User: Here is a 68-residue minibinder and its target, a DUF2513 domain-containing protein from Ruminococcus gnavus. How does the starting design sit?

Target: MKLNPECVRDTLIYLEDNLVMCEYFSIKGISFKTIINELSQDNKYSEEDVAYTLTQLMSAGYITGYKNYNGKDRKLSGHVDDISWSGHNFINTVRPETIWNATKKSAKKMGVASIHGIMSLASTIFNAIINDPEYISAIINNIPK

Starting design: SRENYEAKAAQERVKLLIAEGKLAMLRERQERERGGPESTRREIAAKIRQTQANIAEHERNIAYYESQ

A model of the two together, with the target as the first chain:
Amino acid sequence: MKLNPECVRDTLIYLEDNLVMCEYFSIKGISFKTIINELSQDNKYSEEDVAYTLTQLMSAGYITGYKNYNGKDRKLSGHVDDISWSGHNFINTVRPETIWNATKKSAKKMGVASIHGIMSLASTIFNAIINDPEYISAIINNIPK
Amino acid sequence: SRENYEAKAAQERVKLLIAEGKLAMLRERQERERGGPESTRREIAAKIRQTQANIAEHERNIAYYESQ
């Protein structure tokens, strides 16, 4: 199963927009079922892609919550409670479309498919732009075609 | 591990592509400033030398990580 980077970013943005503070100043979790249903609408992502994205994000420490596999029926269940510090940093780094598009192209060309690998490439591109903003067009346009 | 070195090589290859793009723009600027102030020409030349040094470092790092 290969990680879909677009699904990763959309899942994190969905969680940023939909995790809400509730009574007693706690974040109300969102079930995996709800997230999978919302992100797989109109065949944008397969349910398998969204489920895999959630497991990888949680395993990498970008989201927190609970997951459970029923080994007999191979059914994933659980919920997301919060986005971690690393998850918020990822969202803020890749929120600009220009950085995200360069990150996706780099990951595809270099064969990078892990959450940490994608974030490492995103941070590299982000830092290059910060350090040399007068060359932003050369930085972005020369990243793998 | 091997996976870690492959990730580091990929990061260095992105850095290399970025530096190559910067070098191309610096060379275009150098041509535009050929008749310009000496201080500007000196500044551009220094940036070119630094960018070339960065490219060489990235190339060395790629060779190292891929040899592991």

Model: All structures and outcomes here are computed, so experiments could show something different. The binder lies along the target mainly through its first helix. Target residues in this discussion are all numbered above 100, and binder residues below.

A10 and R13 rest on target M110, while Q11 hydrogen-bonds to S120 and T124. V14 meets L121 and T124, K15 also leans on T124, and I18 sits against A128, I139 and I143. L17 touches P144, and its backbone hydrogen-bonds to N142. Farther along, K22, M25 and L26 gather around target Y135. K22 forms a salt bridge with D132, and K47, on the second helix, forms one with E134.

User: Does K22W weaken the predicted interaction?

Model: Yes, sharply, and the mutant has no reliable pose. Tryptophan could in principle lie against target Y135, but it cannot replace the lysine's charge pairing with D132, which is probably part of the cost.

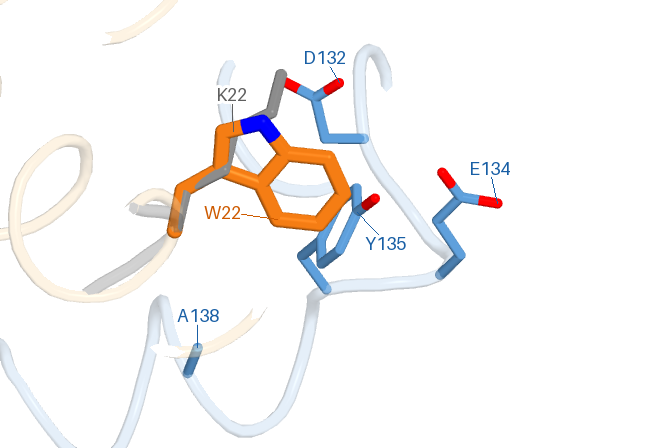
K22W overlaid on the earlier pose near target D132, E134 and Y135, with the old side chain gray, the new one orange and target residues blue. Here and below, any dashes link polar atoms that lie close in one sampled model; the discussion ignores those that don't recur across predictions.

User: How does K22D alter the modelled interaction?

Model: It is greatly diminished, with no dependable placement. A short acid replaces the long, positive side chain beside target D132, so attraction plausibly turns into repulsion.

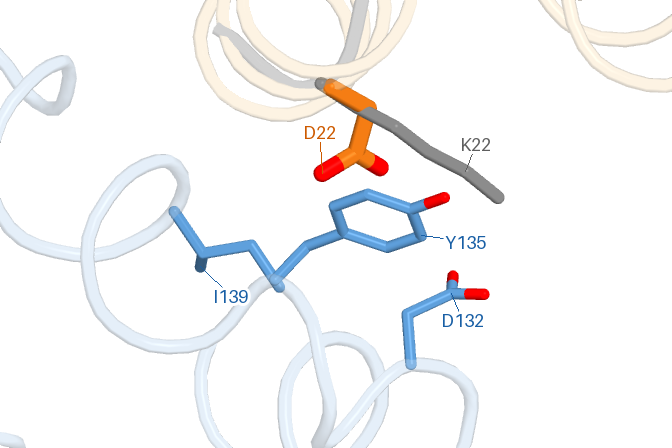
K22D overlaid on the earlier pose, with target D132, Y135 and I139.

User: Would the binder be predicted to bind better or worse after I18Y+K22Y?

Model: Much worse, and its position becomes uncertain. The salt bridge to target D132 is no longer possible, and a large, polar-tipped ring may crowd the spot I18 fills among A128, I139 and I143. Either change could be responsible.

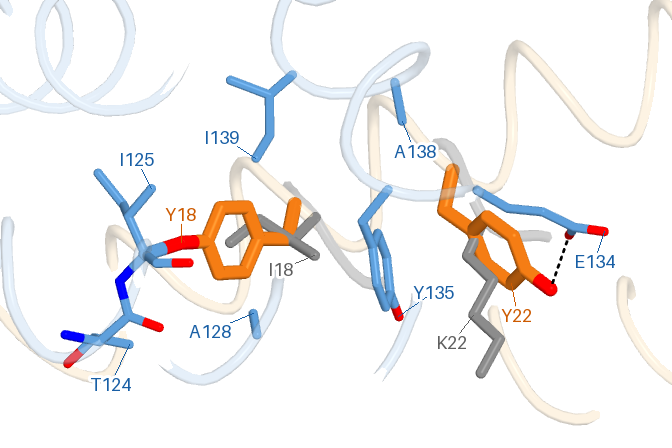
I18Y+K22Y with target A128, Y135 and I139.

User: What would you expect from L17S+I18W?

Model: Expect far weaker binding, with no settled pose. Serine offers little of leucine's greasy surface to target P144, and tryptophan may be too bulky for the space at 18. Their effects cannot be separated.

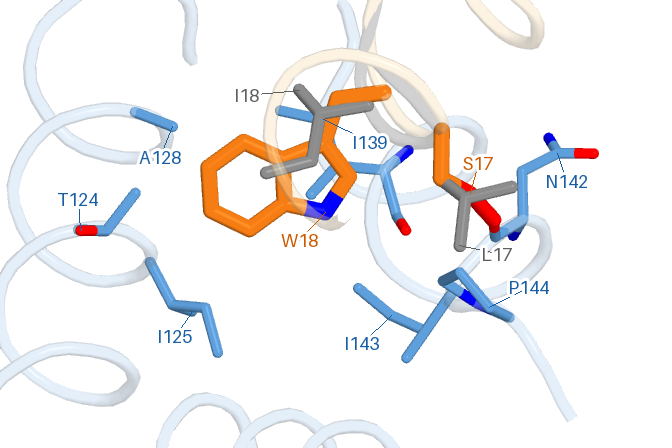
L17S+I18W with target A128, I139, I143 and P144.

User: Where does R13L fall in the predictions: stronger binder, weaker binder or no change?

Model: Weaker binder, by a wide margin, and it cannot be placed with confidence. R13 lies against target M110, which leucine would seem to suit, so that contact does not explain the loss. Arginine's reach or charge may matter.

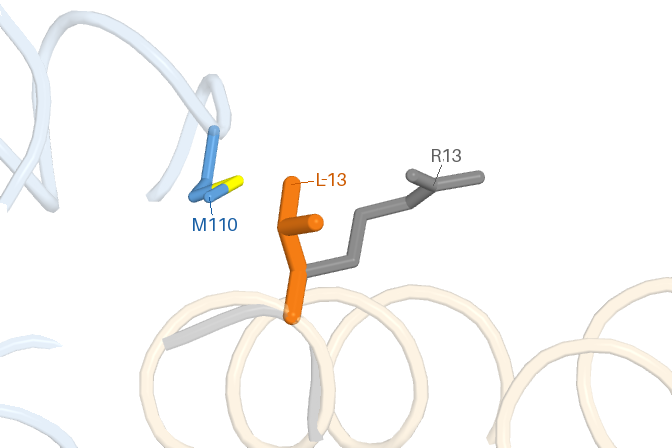
R13L overlaid on the earlier pose, with target M110.

User: Is E20Y a predicted upgrade over the best design so far?

Model: No, it's a large downgrade, without a trustworthy pose. E20 only grazes target N142, and so light a contact leaves the reason unclear.

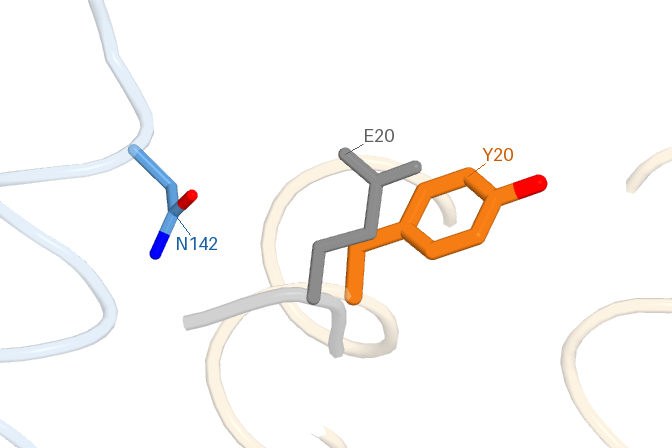
E20Y with target N142.

User: Does L17A weaken the computed interaction?

Model: Yes, severely, leaving the binding mode uncertain. Alanine can still make a backbone hydrogen bond to target N142, so the likelier loss is the leucine side chain's contact with P144. That would fit the serine mutant too.

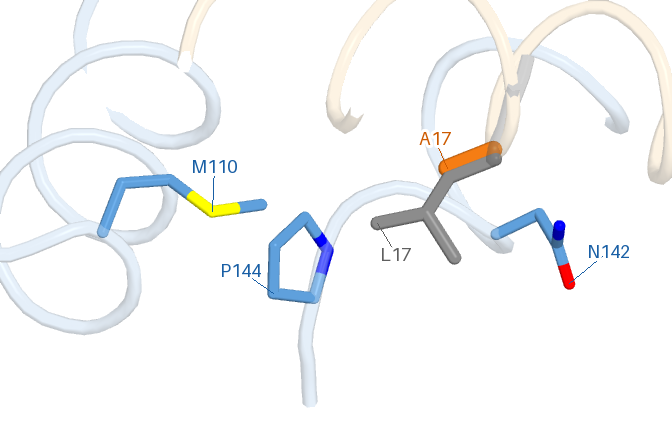
L17A overlaid on the earlier pose, with target M110, N142 and P144.

User: What does V14L+R29E do to the predicted interaction?

Model: It enhances it, and this mutant becomes the best design so far. V14 reaches only target L121 and T124, whereas leucine keeps both and adds S106, M110, I125 and I143. The longer side chain appears to fill a largely hydrophobic hollow. Position 29 goes from no steady contact to brushing Y135. The contacts point toward L14, though neither change is tested alone.

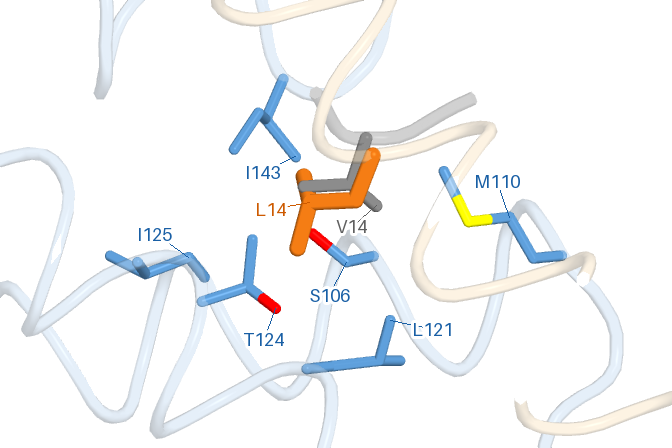
V14L with target S106, M110, L121, T124, I125 and I143.

User: Building on that, is predicted binding better or worse after E3D+E29M?

Model: Far worse, with no reliable pose. E3 has no steady target contact and E29 only skims Y135, so the contacts do not account for the drop.

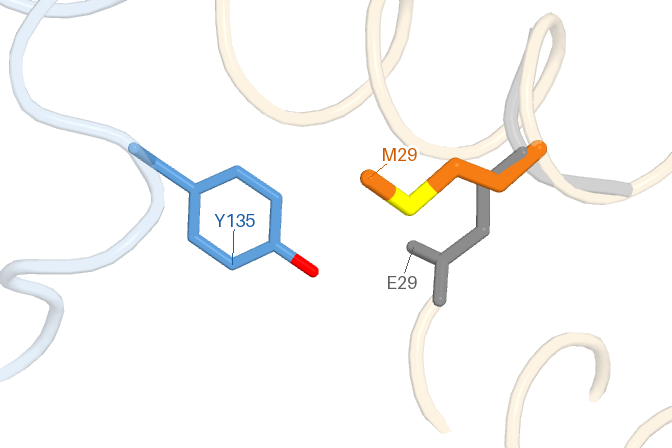
E29M overlaid on the earlier pose, with target Y135.

User: What should I expect from K22L+M25Y?

Model: Expect much weaker binding and an unresolved placement. Leucine gives up the salt bridge to target D132, while tyrosine puts a ring and hydroxyl where methionine meets Y135 and A138. Replacing K22 could be enough by itself, so this says little about tyrosine at 25.

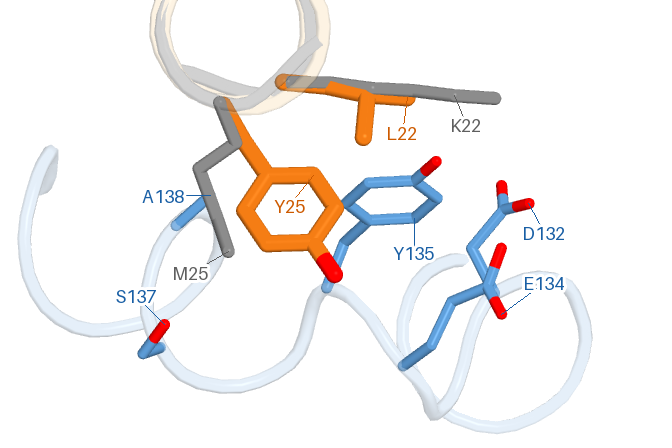
K22L+M25Y overlaid on the earlier pose, with target D132, Y135 and A138.

User: Is E3S+M25L predicted to be stronger, weaker or unchanged?

Model: Much weaker, with no convincing pose. Leucine branches earlier than methionine and may fit target Y135 and A138 less well. E3 has no steady partner in this design, but its replacement could still contribute.

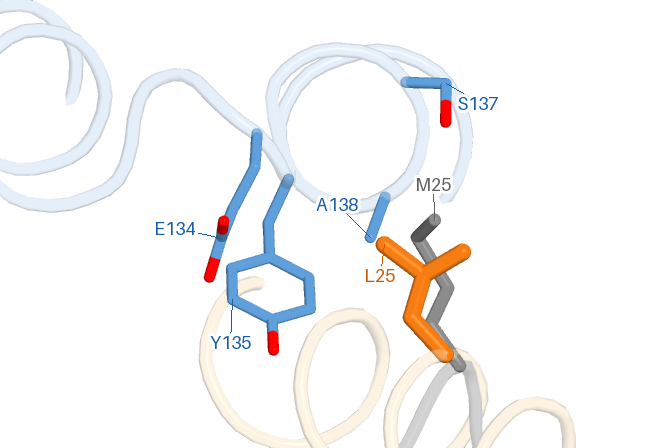
M25L overlaid on the earlier pose, with target Y135 and A138.

User: Is A10Q an upgrade for modelled binding?

Model: No, it's a steep downgrade, and the pose is in doubt. A10 sits right against target M110, where a longer, polar side chain probably lacks room.

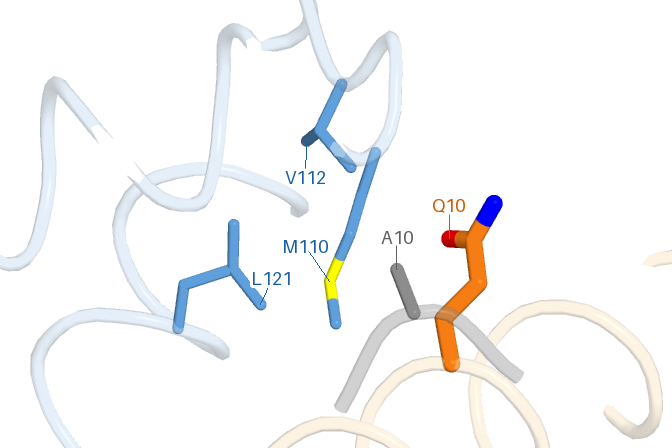
A10Q with target M110, V112 and L121.

User: Does E20S+K22G weaken the predicted interaction?

Model: Yes, greatly, and no dependable pose remains. Glycine removes the side chain that engages target D132 and Y135, and it may loosen the helix. E20S alters only a glancing contact with N142, but its share is unknown.

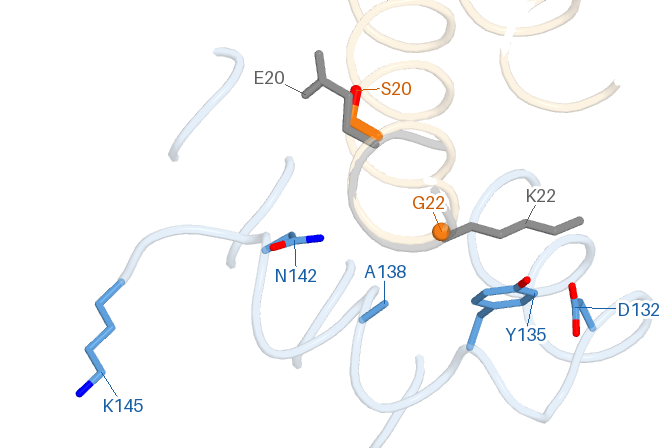
E20S+K22G with target D132, Y135 and N142.

User: How does M25F+E28R alter the computed interaction?

Model: The interaction is enhanced, making this the best design so far. F25 touches the same target residues as methionine, Y135 and A138, and its flat, rigid ring may cover them more snugly. Position 28 has no steady contact before or after. Still, swapping an acid for a base could help near the acidic D132 and E134, so the credit stays with the pair.

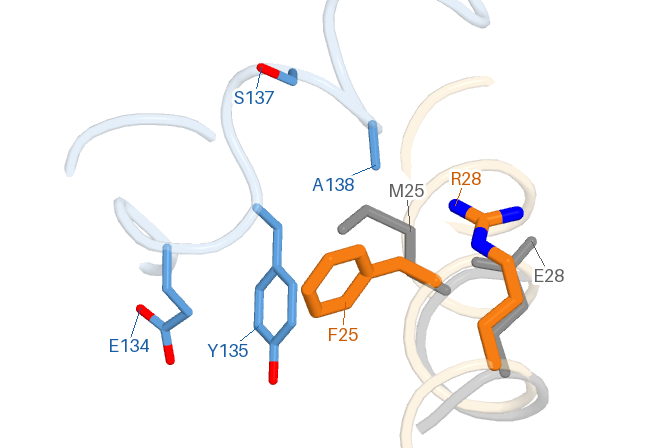
M25F+E28R with target E134, Y135, S137 and A138.

User: From there, would predicted binding be better or worse after A7I?

Model: Better, and this mutant is carried forward. Alanine has no steady target contact, but isoleucine reaches H116 and G117. Glycine leaves the target's backbone exposed, giving a branched hydrophobic side chain somewhere to rest. E3 also gains a hydrogen bond to target S114, while Q11 loses its bond to S120. The gain plausibly comes from anchoring the start of the helix.

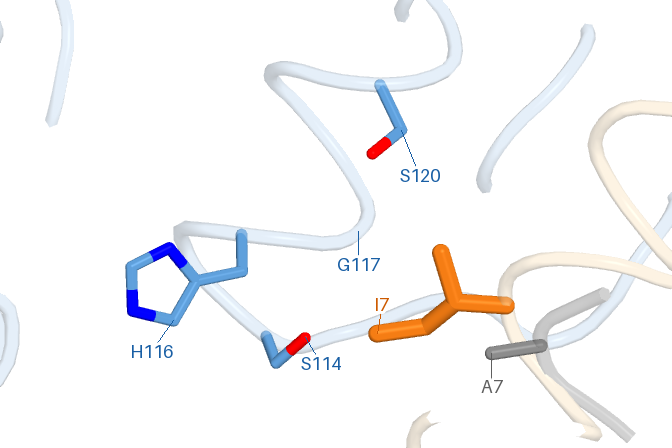
A7I with target S114, H116, G117 and S120.

User: What would you expect from A10V+K47R?

Model: Expect weaker binding, despite some new contacts. V10 adds target V112 and L121 to M110, and R47 keeps the E134 salt bridge while hydrogen-bonding to Y135. But E3 loses S114, R13 loses M110 and L14 loses S106. Valine may nudge the helix out of its seat, although K47R could also play a part.

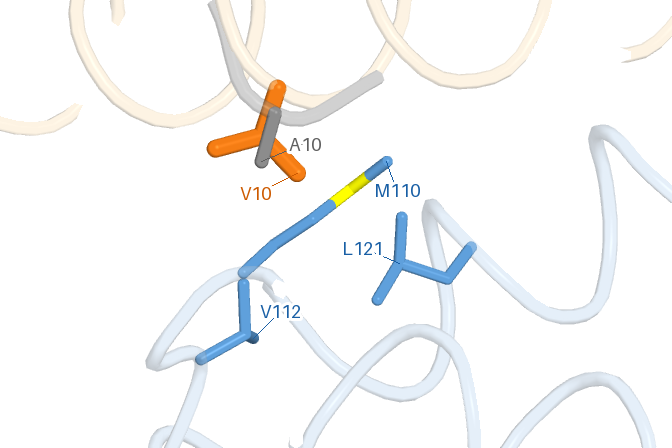
A10V with target M110, V112 and L121.

User: Which predicted bin does I7S+K22F belong in: stronger, weaker or no change?

Model: Weaker, by a long way, with no secure placement. Serine shrinks the side chain resting on target H116 and G117, and phenylalanine cannot pair with D132. Both ends of the interface probably suffer.

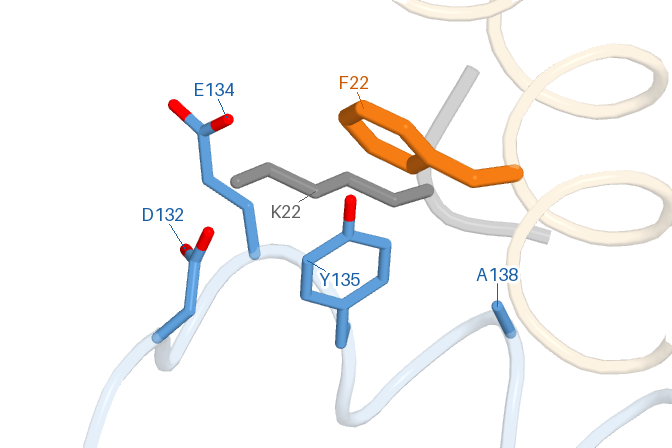
K22F with target D132, E134, Y135 and A138.

User: Is I7L+G21L a predicted upgrade over the best design so far?

Model: No, it's a major downgrade, though the mutant still has a pose. L7 keeps target G117 but trades H116 for V112 and S120. G21 lies just within reach of A138 and N142, whereas L21 presses on I139. L17 gains I143 as L14 loses it, and E29 gains a hydrogen bond to Y135. The bonds from E3 to S114 and from the L17 backbone to N142 both disappear. Bulk at 21 may wedge the helix aside, but neither change is isolated.

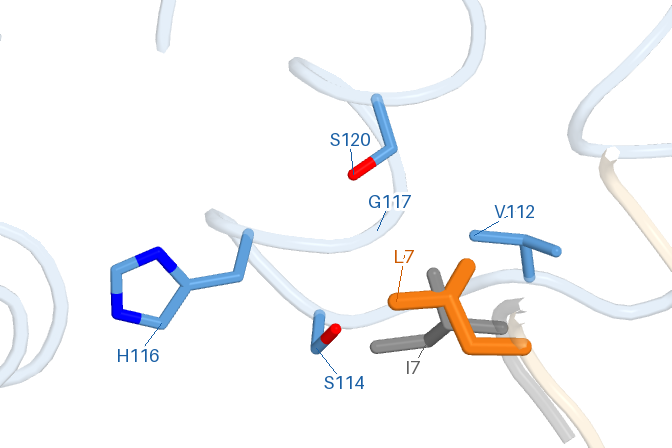
I7L with target V112, H116, G117 and S120.

User: Does A10E+I18T weaken the modelled interaction?

Model: Yes, considerably. E10 keeps target M110, reaches L121, hydrogen-bonds to S106 and forms a salt bridge with K109. I7 picks up M110, and Q11 bonds to the S120 backbone. However, R13 and L14 both lose M110, L14 loses S106, and R13 ends up near the like-charged K109. T18 keeps A128 and I139 and adds I143, but brings a hydroxyl into a greasy patch. The new polar contacts apparently fail to repay the disturbed packing, whichever change costs more.

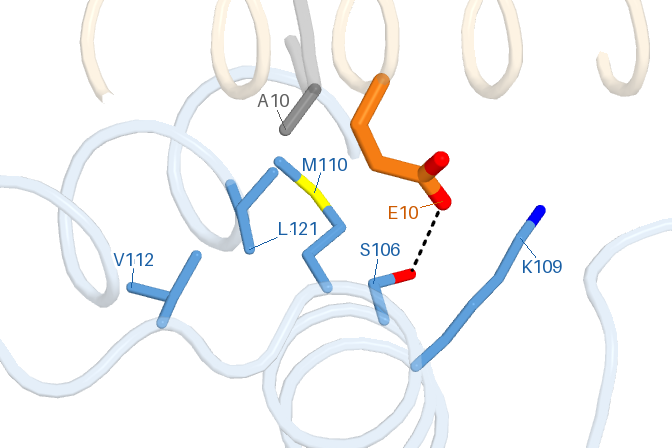
A10E with target S106, K109, M110 and L121.

User: Which design comes out best overall, and what does this target want?

Model: The best carries A7I+V14L+M25F+E28R+R29E. It has a confidently modelled interface and is predicted to bind far better than the start.

Final design: SRENYEIKAAQERLKLLIAEGKLAFLRREQERERGGPESTRREIAAKIRQTQANIAEHERNIAYYESQ

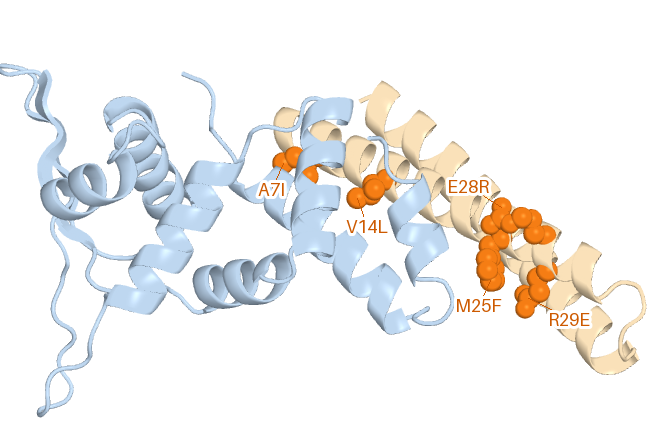
The whole final complex, with the target pale blue, the binder pale orange and side chains that differ from the start as orange spheres.

The predictions favor a helix with closely fitted hydrophobic side chains along one face: isoleucine at 7 on target H116 and G117, leucine at 14 among M110, L121, I125 and I143, leucine at 17 on P144, and isoleucine at 18 on A128 and I139. Phenylalanine at 25 lies on Y135 and A138, with L26 alongside. Only A7I shows its benefit alone, since L14 comes with E29 and F25 with R28.

They also favor positive charge facing the target's acids, with K22 at D132 and K47 at E134. Every mutant that replaces K22 fares far worse. R13 and E20 are worth keeping for less obvious reasons, and E3 and Q11 supply hydrogen bonds to S114 and T124.

The predictions argue against anything larger than alanine at 10 and against trimming L17. From paired changes only, they also discourage bulk at 21 and aromatic or polar residues at 18. Extra contacts appear to help only when the helix keeps its central packing.